Side-chain replacements in a minibinder against an SMc04008-like domain

The target was an SMc04008-like domain-containing protein from Pseudomonadota, and the sequence used may represent one domain of it. The site spanned several helices and loops, mixing hydrophobic patches with charged side chains.

Target sequence: MKPTETVQRPEDVIDDATAAAAFRRLLRHLRHRADAQNIDLMGLAGFCRNCLADWVSEASHGKFDAETARHLVYGMPYGEWKARNNTPATPEQIAKMEASMALNRTREQEALDEGLDQSLEDSFPASDPPSQTDPSR

Starting binder, 89 residues: GSSSKEDLRRLKRLKRKVKKKIKTAPPKQRKKLKKLYKRLVRVIRYAERNGLPDDVVDYFEEYFEALLENPGRPEEEVEEELRRRLARQ

Here is the predicted structure of the unmutated complex.
Amino acid sequence: MKPTETVQRPEDVIDDATAAAAFRRLLRHLRHRADAQNIDLMGLAGFCRNCLADWVSEASHGKFDAETARHLVYGMPYGEWKARNNTPATPEQIAKMEASMALNRTREQEALDEGLDQSLEDSFPASDPPSQTDPSR
Amino acid sequence: GSSSKEDLRRLKRLKRKVKKKIKTAPPKQRKKLKKLYKRLVRVIRYAERNGLPDDVVDYFEEYFEALLENPGRPEEEVEEELRRRLARQ
């Protein structure tokens, strides 16, 4: 079989049943640790419970929509979990999240960001030339 | 209930507001608004493939709309206002 000829990564040794059990253990652990805010998980590791839900939905090939996947990950309707456990994000948490998301970016996404910087400079010049009375520019 | 698709839609609406403001802003404010626009694009690109933490869109809407209303406000002043508002909840 052609797929068995590819380089096997270390995690590919884990069979599906083992991976499923470990993943369900992770979900139960995260439910036990409801004090760990999604914004803080994002700042630390670049993903959060909502990311896990989206990954579940994607792996199901659309069988579970986003709201259903969140219900499965949280063990309750997401709005209910949020009401019980979420605290509003602070500016510091947002900054850490943004820095963490930068570390997630692929080379392709980095190139798009560099193109965006250039496009903004080209589309919206930063300033008019200095006045004739200001020679220090 | 908020969903990843709804979060993305709200962020894209906010991006359009910032872009529109850049076109009409005085030159002195454009650098700041372009920086804000870049932040939104980066978050949107992440959100196209991943879920976001619960309050990110709410925070961005409050923060960016305050700055769009008065782009000359120091960002630190807006952040402190939001911090105080949140502490009252």

All structures and outcomes here were computed rather than measured, so every effect on binding is a prediction. Each candidate was made by replacing binder residues in the best design so far, called the reference, and was then compared with it. The starting binder was the first reference.

1. The first candidate changed aspartate 54 to glutamate, glutamate 79 to leucine and glutamine 89 to valine. The binder's loop residue Asp54 had hydrogen-bonded to target Tyr78 and rested against it and Lys82. Binder Glu79, in helix 4, had touched target Pro91, and the terminal Gln89 had grazed target Pro88. Predicted binding was essentially unchanged, and the reference stayed. In a shifted pose, Glu54 made only glancing contacts, Leu79 still met target Pro91, and Val89 had no lasting partner. New contacts along binder helix 2 may have offset the losses.

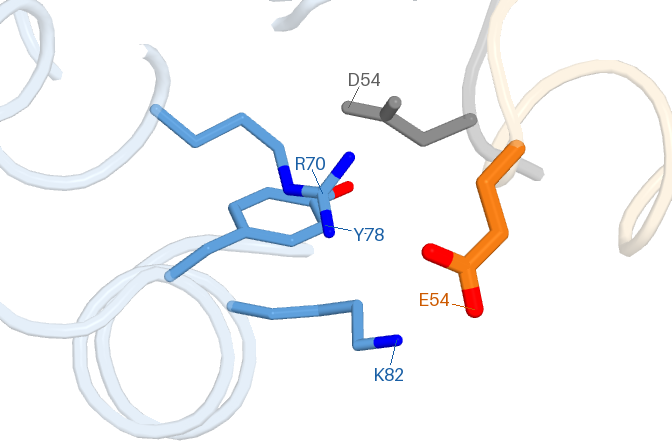
Aspartate 54 to glutamate near target Arg70, Tyr78 and Lys82, with the old binder overlaid on the new pose, the old side chain gray, the new one orange and target residues blue. Throughout, dashed lines are the polar contacts of just the one model drawn; a bond that most other predictions lack is treated as absent in the text.

2. Next came asparagine 50 to isoleucine, leucine 52 to tyrosine and phenylalanine 60 to leucine. In the binder's loop, Asn50 had brushed target Cys51, Asp54 and Trp55, and the Leu52 backbone had hydrogen-bonded to target Asn50. Binder Phe60, in helix 3, had lain against target Ile94. The combination gave a predicted loss and was dropped. The pose moved, Ile50 met target Asn104, and Tyr52 kept the backbone bond, but Leu60 had no steady contact. Leucine may have been too short there, although its effect was not isolated.

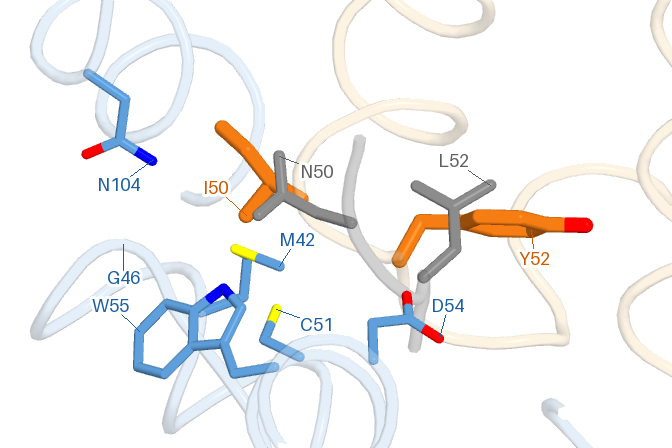
Asparagine 50 to isoleucine and leucine 52 to tyrosine, with target Met42, Gly46, Cys51, Asp54, Trp55 and Asn104.

3. A single replacement in helix 2 changed tyrosine 46 to methionine. The tyrosine had sat against target Met42, Cys51 and Met101 and hydrogen-bonded to the Gly46 backbone. Methionine was predicted to be tolerated, but was not kept. It lay against target Glu98 and Met101 as the binder shifted, suggesting that a flexible hydrophobic side chain could stand in for the ring.

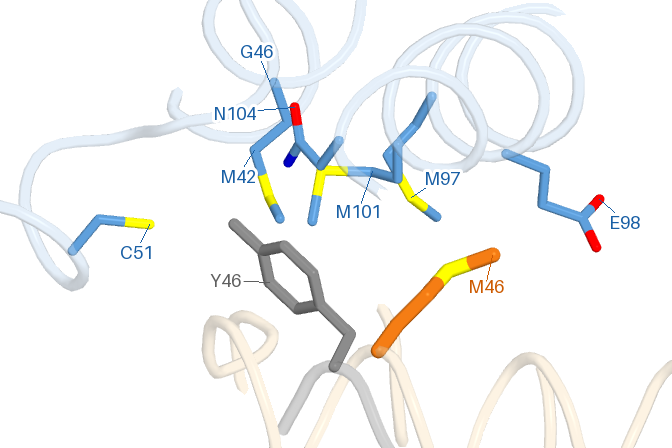
Tyrosine 46 to methionine, with target residues including Met42, Gly46, Cys51, Glu98 and Met101.

4. This candidate changed arginine 39 to glutamate in helix 2, where the arginine had formed a salt bridge with target Glu98. Predicted binding was greatly reduced, and the reference stood. The binder could not be placed reliably, so no new contacts could be read. The likely cause was charge reversal, which would turn an attraction into repulsion between two carboxylates.

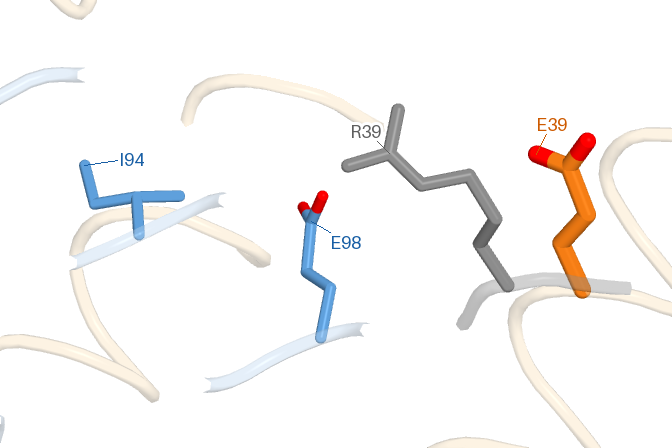
Arginine 39 to glutamate, with target Ile94 and Glu98.

5. In the loop after helix 2, the replacement was glycine 51 to proline. The glycine backbone had hydrogen-bonded to target Asp54. This candidate was predicted to bind better and became the reference. Pro51 nestled against target Asn50, Cys51 and Asp54. Proline has no backbone amide hydrogen to donate, but its ring adds packing surface and restricts the backbone, and these effects probably outweighed the lost bond.

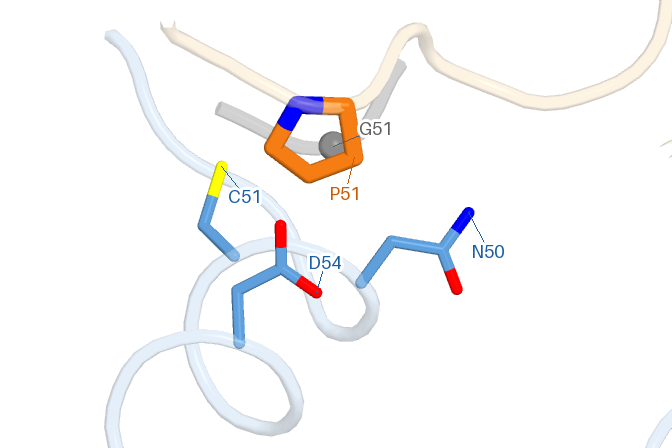
Glycine 51 to proline, with target Asn50, Cys51 and Asp54.

6. Three replacements came together: arginine 39 to alanine, proline 53 to isoleucine and phenylalanine 60 to asparagine. Binder Arg39 had paired with target Glu98, the loop's Pro53 had fitted against target Asn38, Ile39, Met42 and Met97, and Phe60 had touched target Ile94. A large predicted loss followed, and none was retained. No trustworthy pose emerged. Removing a salt bridge while disturbing two packing sites plausibly cost too much, but each replacement's share was unknown.

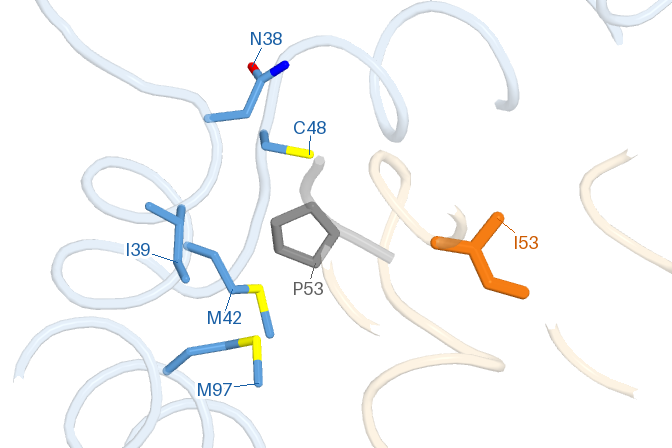
Proline 53 to isoleucine, with the candidate overlaid on the earlier pose beside target Asn38, Ile39, Met42, Cys48 and Met97.

7. This candidate changed arginine 16 to lysine in helix 1 and lysine 28 to glycine in helix 2. Neither old residue had consistently touched the target. Predicted binding stayed about level, so the reference remained. Neither new residue made a lasting contact, which probably explained the tolerance, even though glycine tends to destabilize helices.

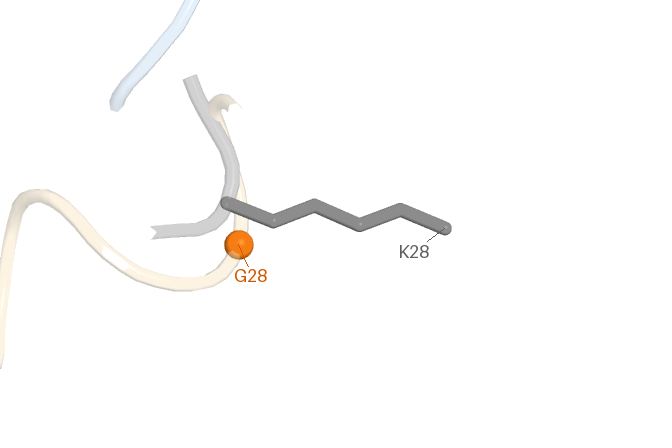
Lysine 28 to glycine, with no target residue near enough to be drawn.

8. The next replacement was arginine 42 to tyrosine, in helix 2. The arginine had made a salt bridge with target Asp113 while lying near the like charge of target Arg105. The change was predicted to be severely damaging and was discarded. Tyr42 pressed against target Met101 and Arg105 and hydrogen-bonded to the Met101 backbone, but the pose shifted and binder Lys38, Arg39 and Leu52 each lost a contact. Accommodating the bulky ring may have pulled the wider interface out of register.

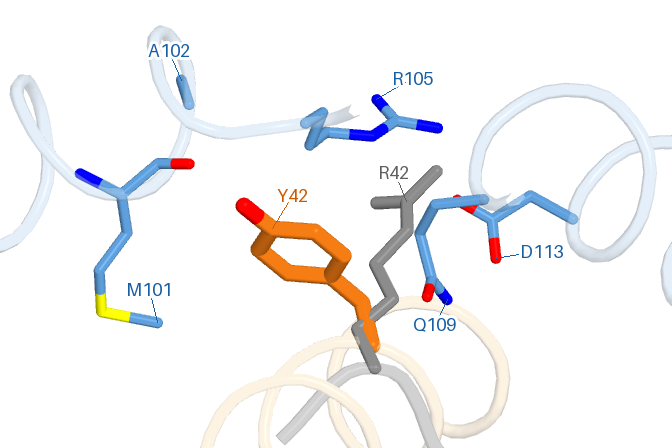
Arginine 42 to tyrosine, with target Met101, Ala102, Arg105, Gln109 and Asp113.

9. Back in the loop, a candidate changed leucine 52 to alanine. The leucine had engaged target Asn50 through a backbone hydrogen bond. There was no clear predicted gain or loss, and leucine stayed. Ala52 only skimmed that asparagine, while salt bridges appeared from binder Arg42 to target Asp117 and from binder Asp54 to target Lys82. The leucine side chain seemed to contribute little.

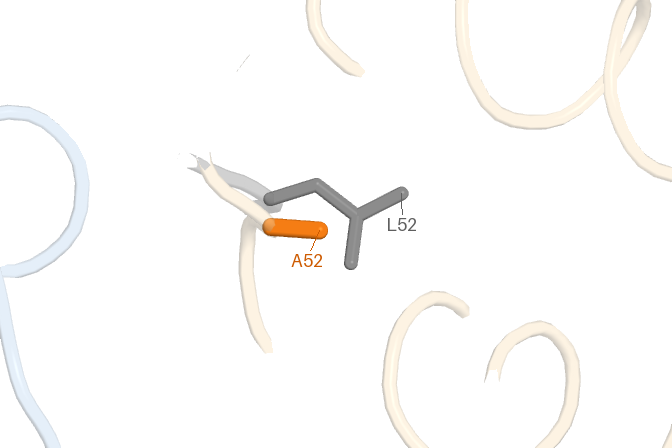
Leucine 52 to alanine, with no target residue within drawing distance.

10. In helix 3, the replacement was phenylalanine 60 to glutamate. The ring had rested on target Ile94. This candidate was predicted to bind worse and was set aside. Glu60 lost that packing and sat close to target Glu98, so the likely cost combined a missing hydrophobic contact with repulsion between negative charges.

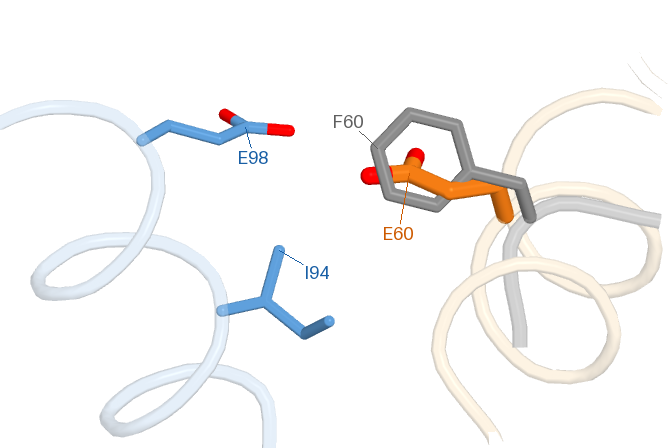
Phenylalanine 60 to glutamate, with target Ile94 and Glu98.

11. Another candidate changed lysine 34 to valine in helix 2, where the lysine had leaned on target Phe124. The replacement was predicted to be tolerated, leaving the reference in place. Val34 touched target Leu120 and Phe124, while binder Lys19 and Lys23 lost contact with that phenylalanine. The position apparently needed hydrocarbon surface more than charge.

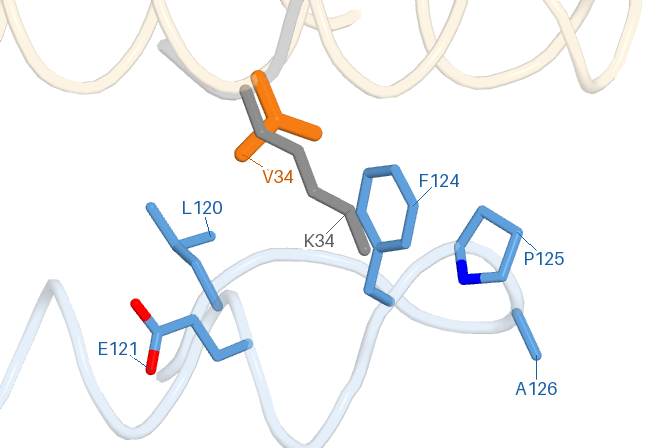
Lysine 34 to valine, with target Leu120, Glu121, Phe124, Pro125 and Ala126.

12. This candidate combined arginine 42 to proline, aspartate 54 to phenylalanine and aspartate 55 to asparagine. Binder Arg42 had paired with target Asp113, close to Arg105. Binder Asp54 had hydrogen-bonded to target Asn38 and Tyr78 and touched Lys82 and Asn86, and binder Asp55 had hydrogen-bonded to that same Asn86. Predicted binding was improved, and all three entered the new reference. Pro42 made no persistent contact, Phe54 lay among target Tyr74, Tyr78, Trp81, Lys82 and Asn86, and Asn55 kept the hydrogen bond while reaching target Pro88. Relief of repulsion near Arg105 or altered loop packing may have helped, but no replacement could be credited alone. Proline usually strains a helix, so it was not necessarily beneficial itself.

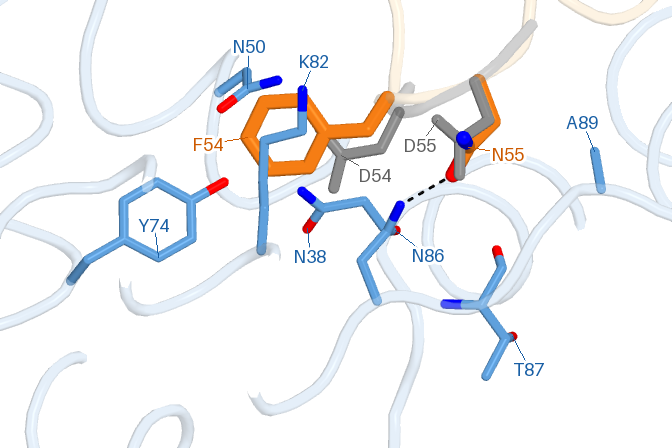
Aspartate 54 to phenylalanine and aspartate 55 to asparagine, with target residues including Asn38, Tyr74, Lys82 and Asn86.

13. The next pair was phenylalanine 54 to aspartate, restoring the starting residue, and phenylalanine 60 to tyrosine. Binder Phe54 had occupied the aromatic patch around target Tyr78, and Phe60 had contacted target Ile94. Together they were predicted to be advantageous, and this candidate became the reference. Binder Asp54 hydrogen-bonded to target Asn38 and touched Lys82. Tyr60 lay against target Ile94 and Met97 and hydrogen-bonded to Glu98. A ring tipped with a hydroxyl plausibly suited this hydrophobic patch with its acidic edge, though the two replacements were not tested separately.

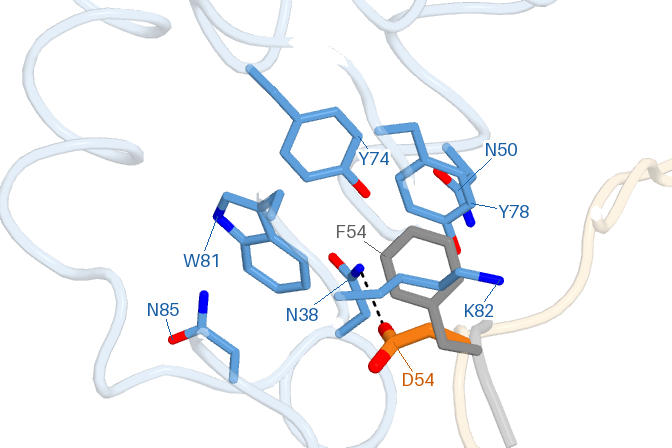
Phenylalanine 54 to aspartate, with target residues including Asn38, Tyr74, Tyr78, Trp81 and Lys82.

14. This candidate changed serine 4 to aspartate in helix 1 and lysine 34 to tyrosine in helix 2. The serine had hydrogen-bonded to target Arg70, and the lysine had touched target Phe124. Predicted binding hardly moved, and neither was adopted. Asp4 formed a salt bridge with target Arg70 but approached target Asp54, so attraction and repulsion may have cancelled. Tyr34 preserved the contact with Phe124.

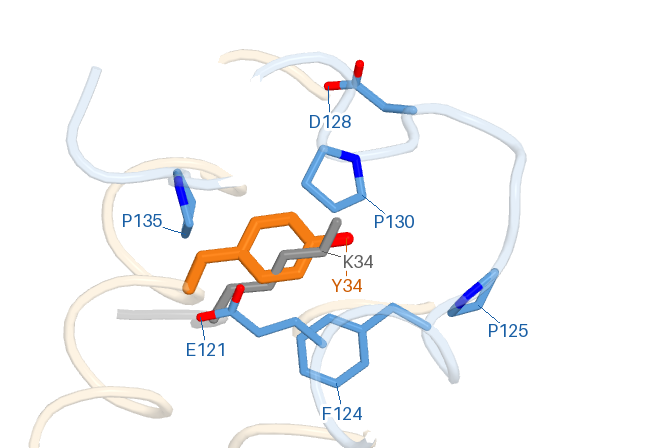
Lysine 34 to tyrosine, with target residues including Glu121, Phe124, Pro125 and Asp128.

15. Here the replacements were lysine 23 to arginine, asparagine 55 to histidine and tyrosine 59 to arginine. Binder Lys23, in helix 1, had grazed target Pro125. The loop's Asn55 had hydrogen-bonded to the target Thr87 backbone and touched Ala89, and Tyr59, in helix 3, had covered target Ala89, Pro91 and Ile94. The candidate was predicted to bind far worse and was rejected. Arg23 reached target Phe124, His55 touched target Pro88 without the hydrogen bond, and Arg59 lost target Pro91. Nearby binder residues 52, 54 and 60 also lost contacts. Disruption around the loop and helix 3 was the likely cause, with no single replacement isolated.

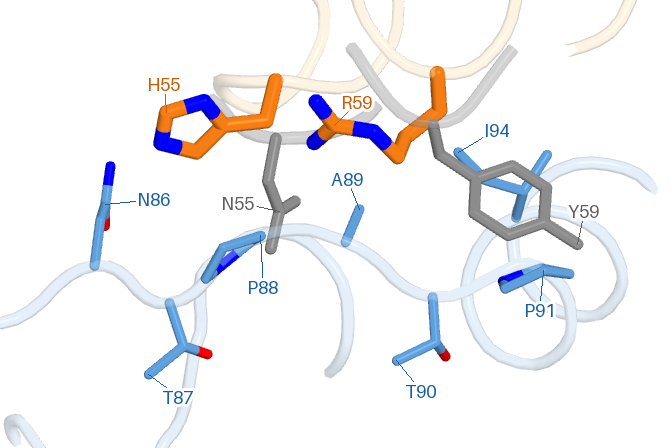
Asparagine 55 to histidine and tyrosine 59 to arginine, with target Asn86 through Pro91 and Ile94.

16. Along helix 2, a candidate changed tyrosine 37 to phenylalanine, valine 41 to isoleucine and arginine 45 to lysine. The old residues had touched target Leu120, Leu116 and Leu112 respectively, and the arginine had also paired with target Asp113. The set was predicted to be tolerated, and the reference was retained. Phe37 now met target Phe124, and Ile41 met target Leu120. Lys45 touched target Asp113 and Leu116, hydrogen-bonded to the Asp113 backbone and formed a salt bridge with Asp117. Keeping each side chain's chemical class probably allowed this exchange for similar partners.

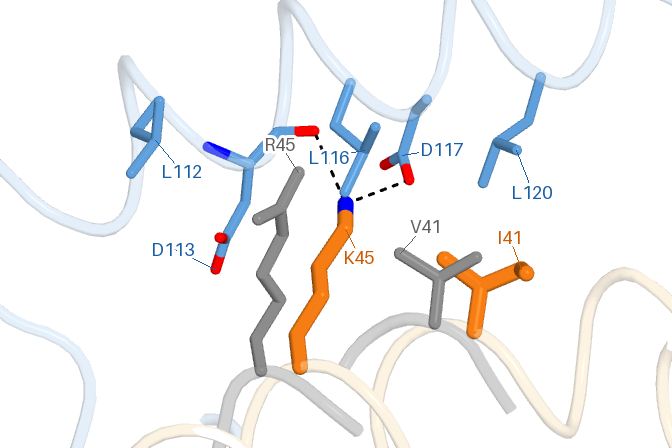
Arginine 45 to lysine and valine 41 to isoleucine, with target Leu112, Asp113, Leu116, Asp117 and Leu120.

The best design overall was candidate 13, which had a confidently modelled interface and was predicted to bind far better than the start. It carried arginine 42 to proline, glycine 51 to proline, aspartate 55 to asparagine and phenylalanine 60 to tyrosine.

Final binder: GSSSKEDLRRLKRLKRKVKKKIKTAPPKQRKKLKKLYKRLVPVIRYAERNPLPDNVVDYYEEYFEALLENPGRPEEEVEEELRRRLARQ

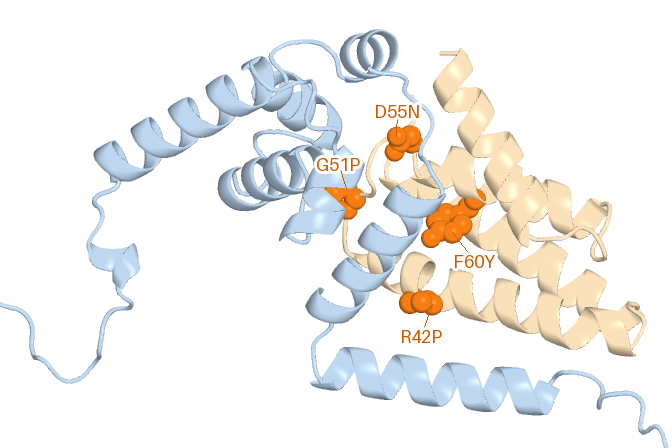
The whole final complex, with the target pale blue, the binder pale orange and the side chains that differ from the start as orange spheres.

The predictions favored a binder that complemented the surface around target Ile94, Met97 and Glu98. That meant a positive side chain at binder position 39 and an aromatic ring at 60, where tyrosine could both pack and hydrogen-bond. In the loop, they favored proline at 51 against target Asn50, Cys51 and Asp54, the only predicted gain traced to a single replacement. Binder Pro53, Asn55 and Tyr59 also appeared worth keeping, for compact packing, a hydrogen bond and aromatic cover respectively, although that evidence came from combined replacements.

Along binder helix 2, the modelled interface set hydrophobic surface against target Met101, Leu116, Leu120 and Phe124, and positive residues near target Asp113 and Glu121. Binder positions 34, 37, 41, 45 and 46 accepted alternatives that preserved similar contacts, and loop positions 52 and 54 also seemed adaptable. The predictions argued against glutamate at binder 39 or 60, both near target Glu98, and against a bulky tyrosine at 42, where new local contacts came with a shifted pose and a large predicted loss.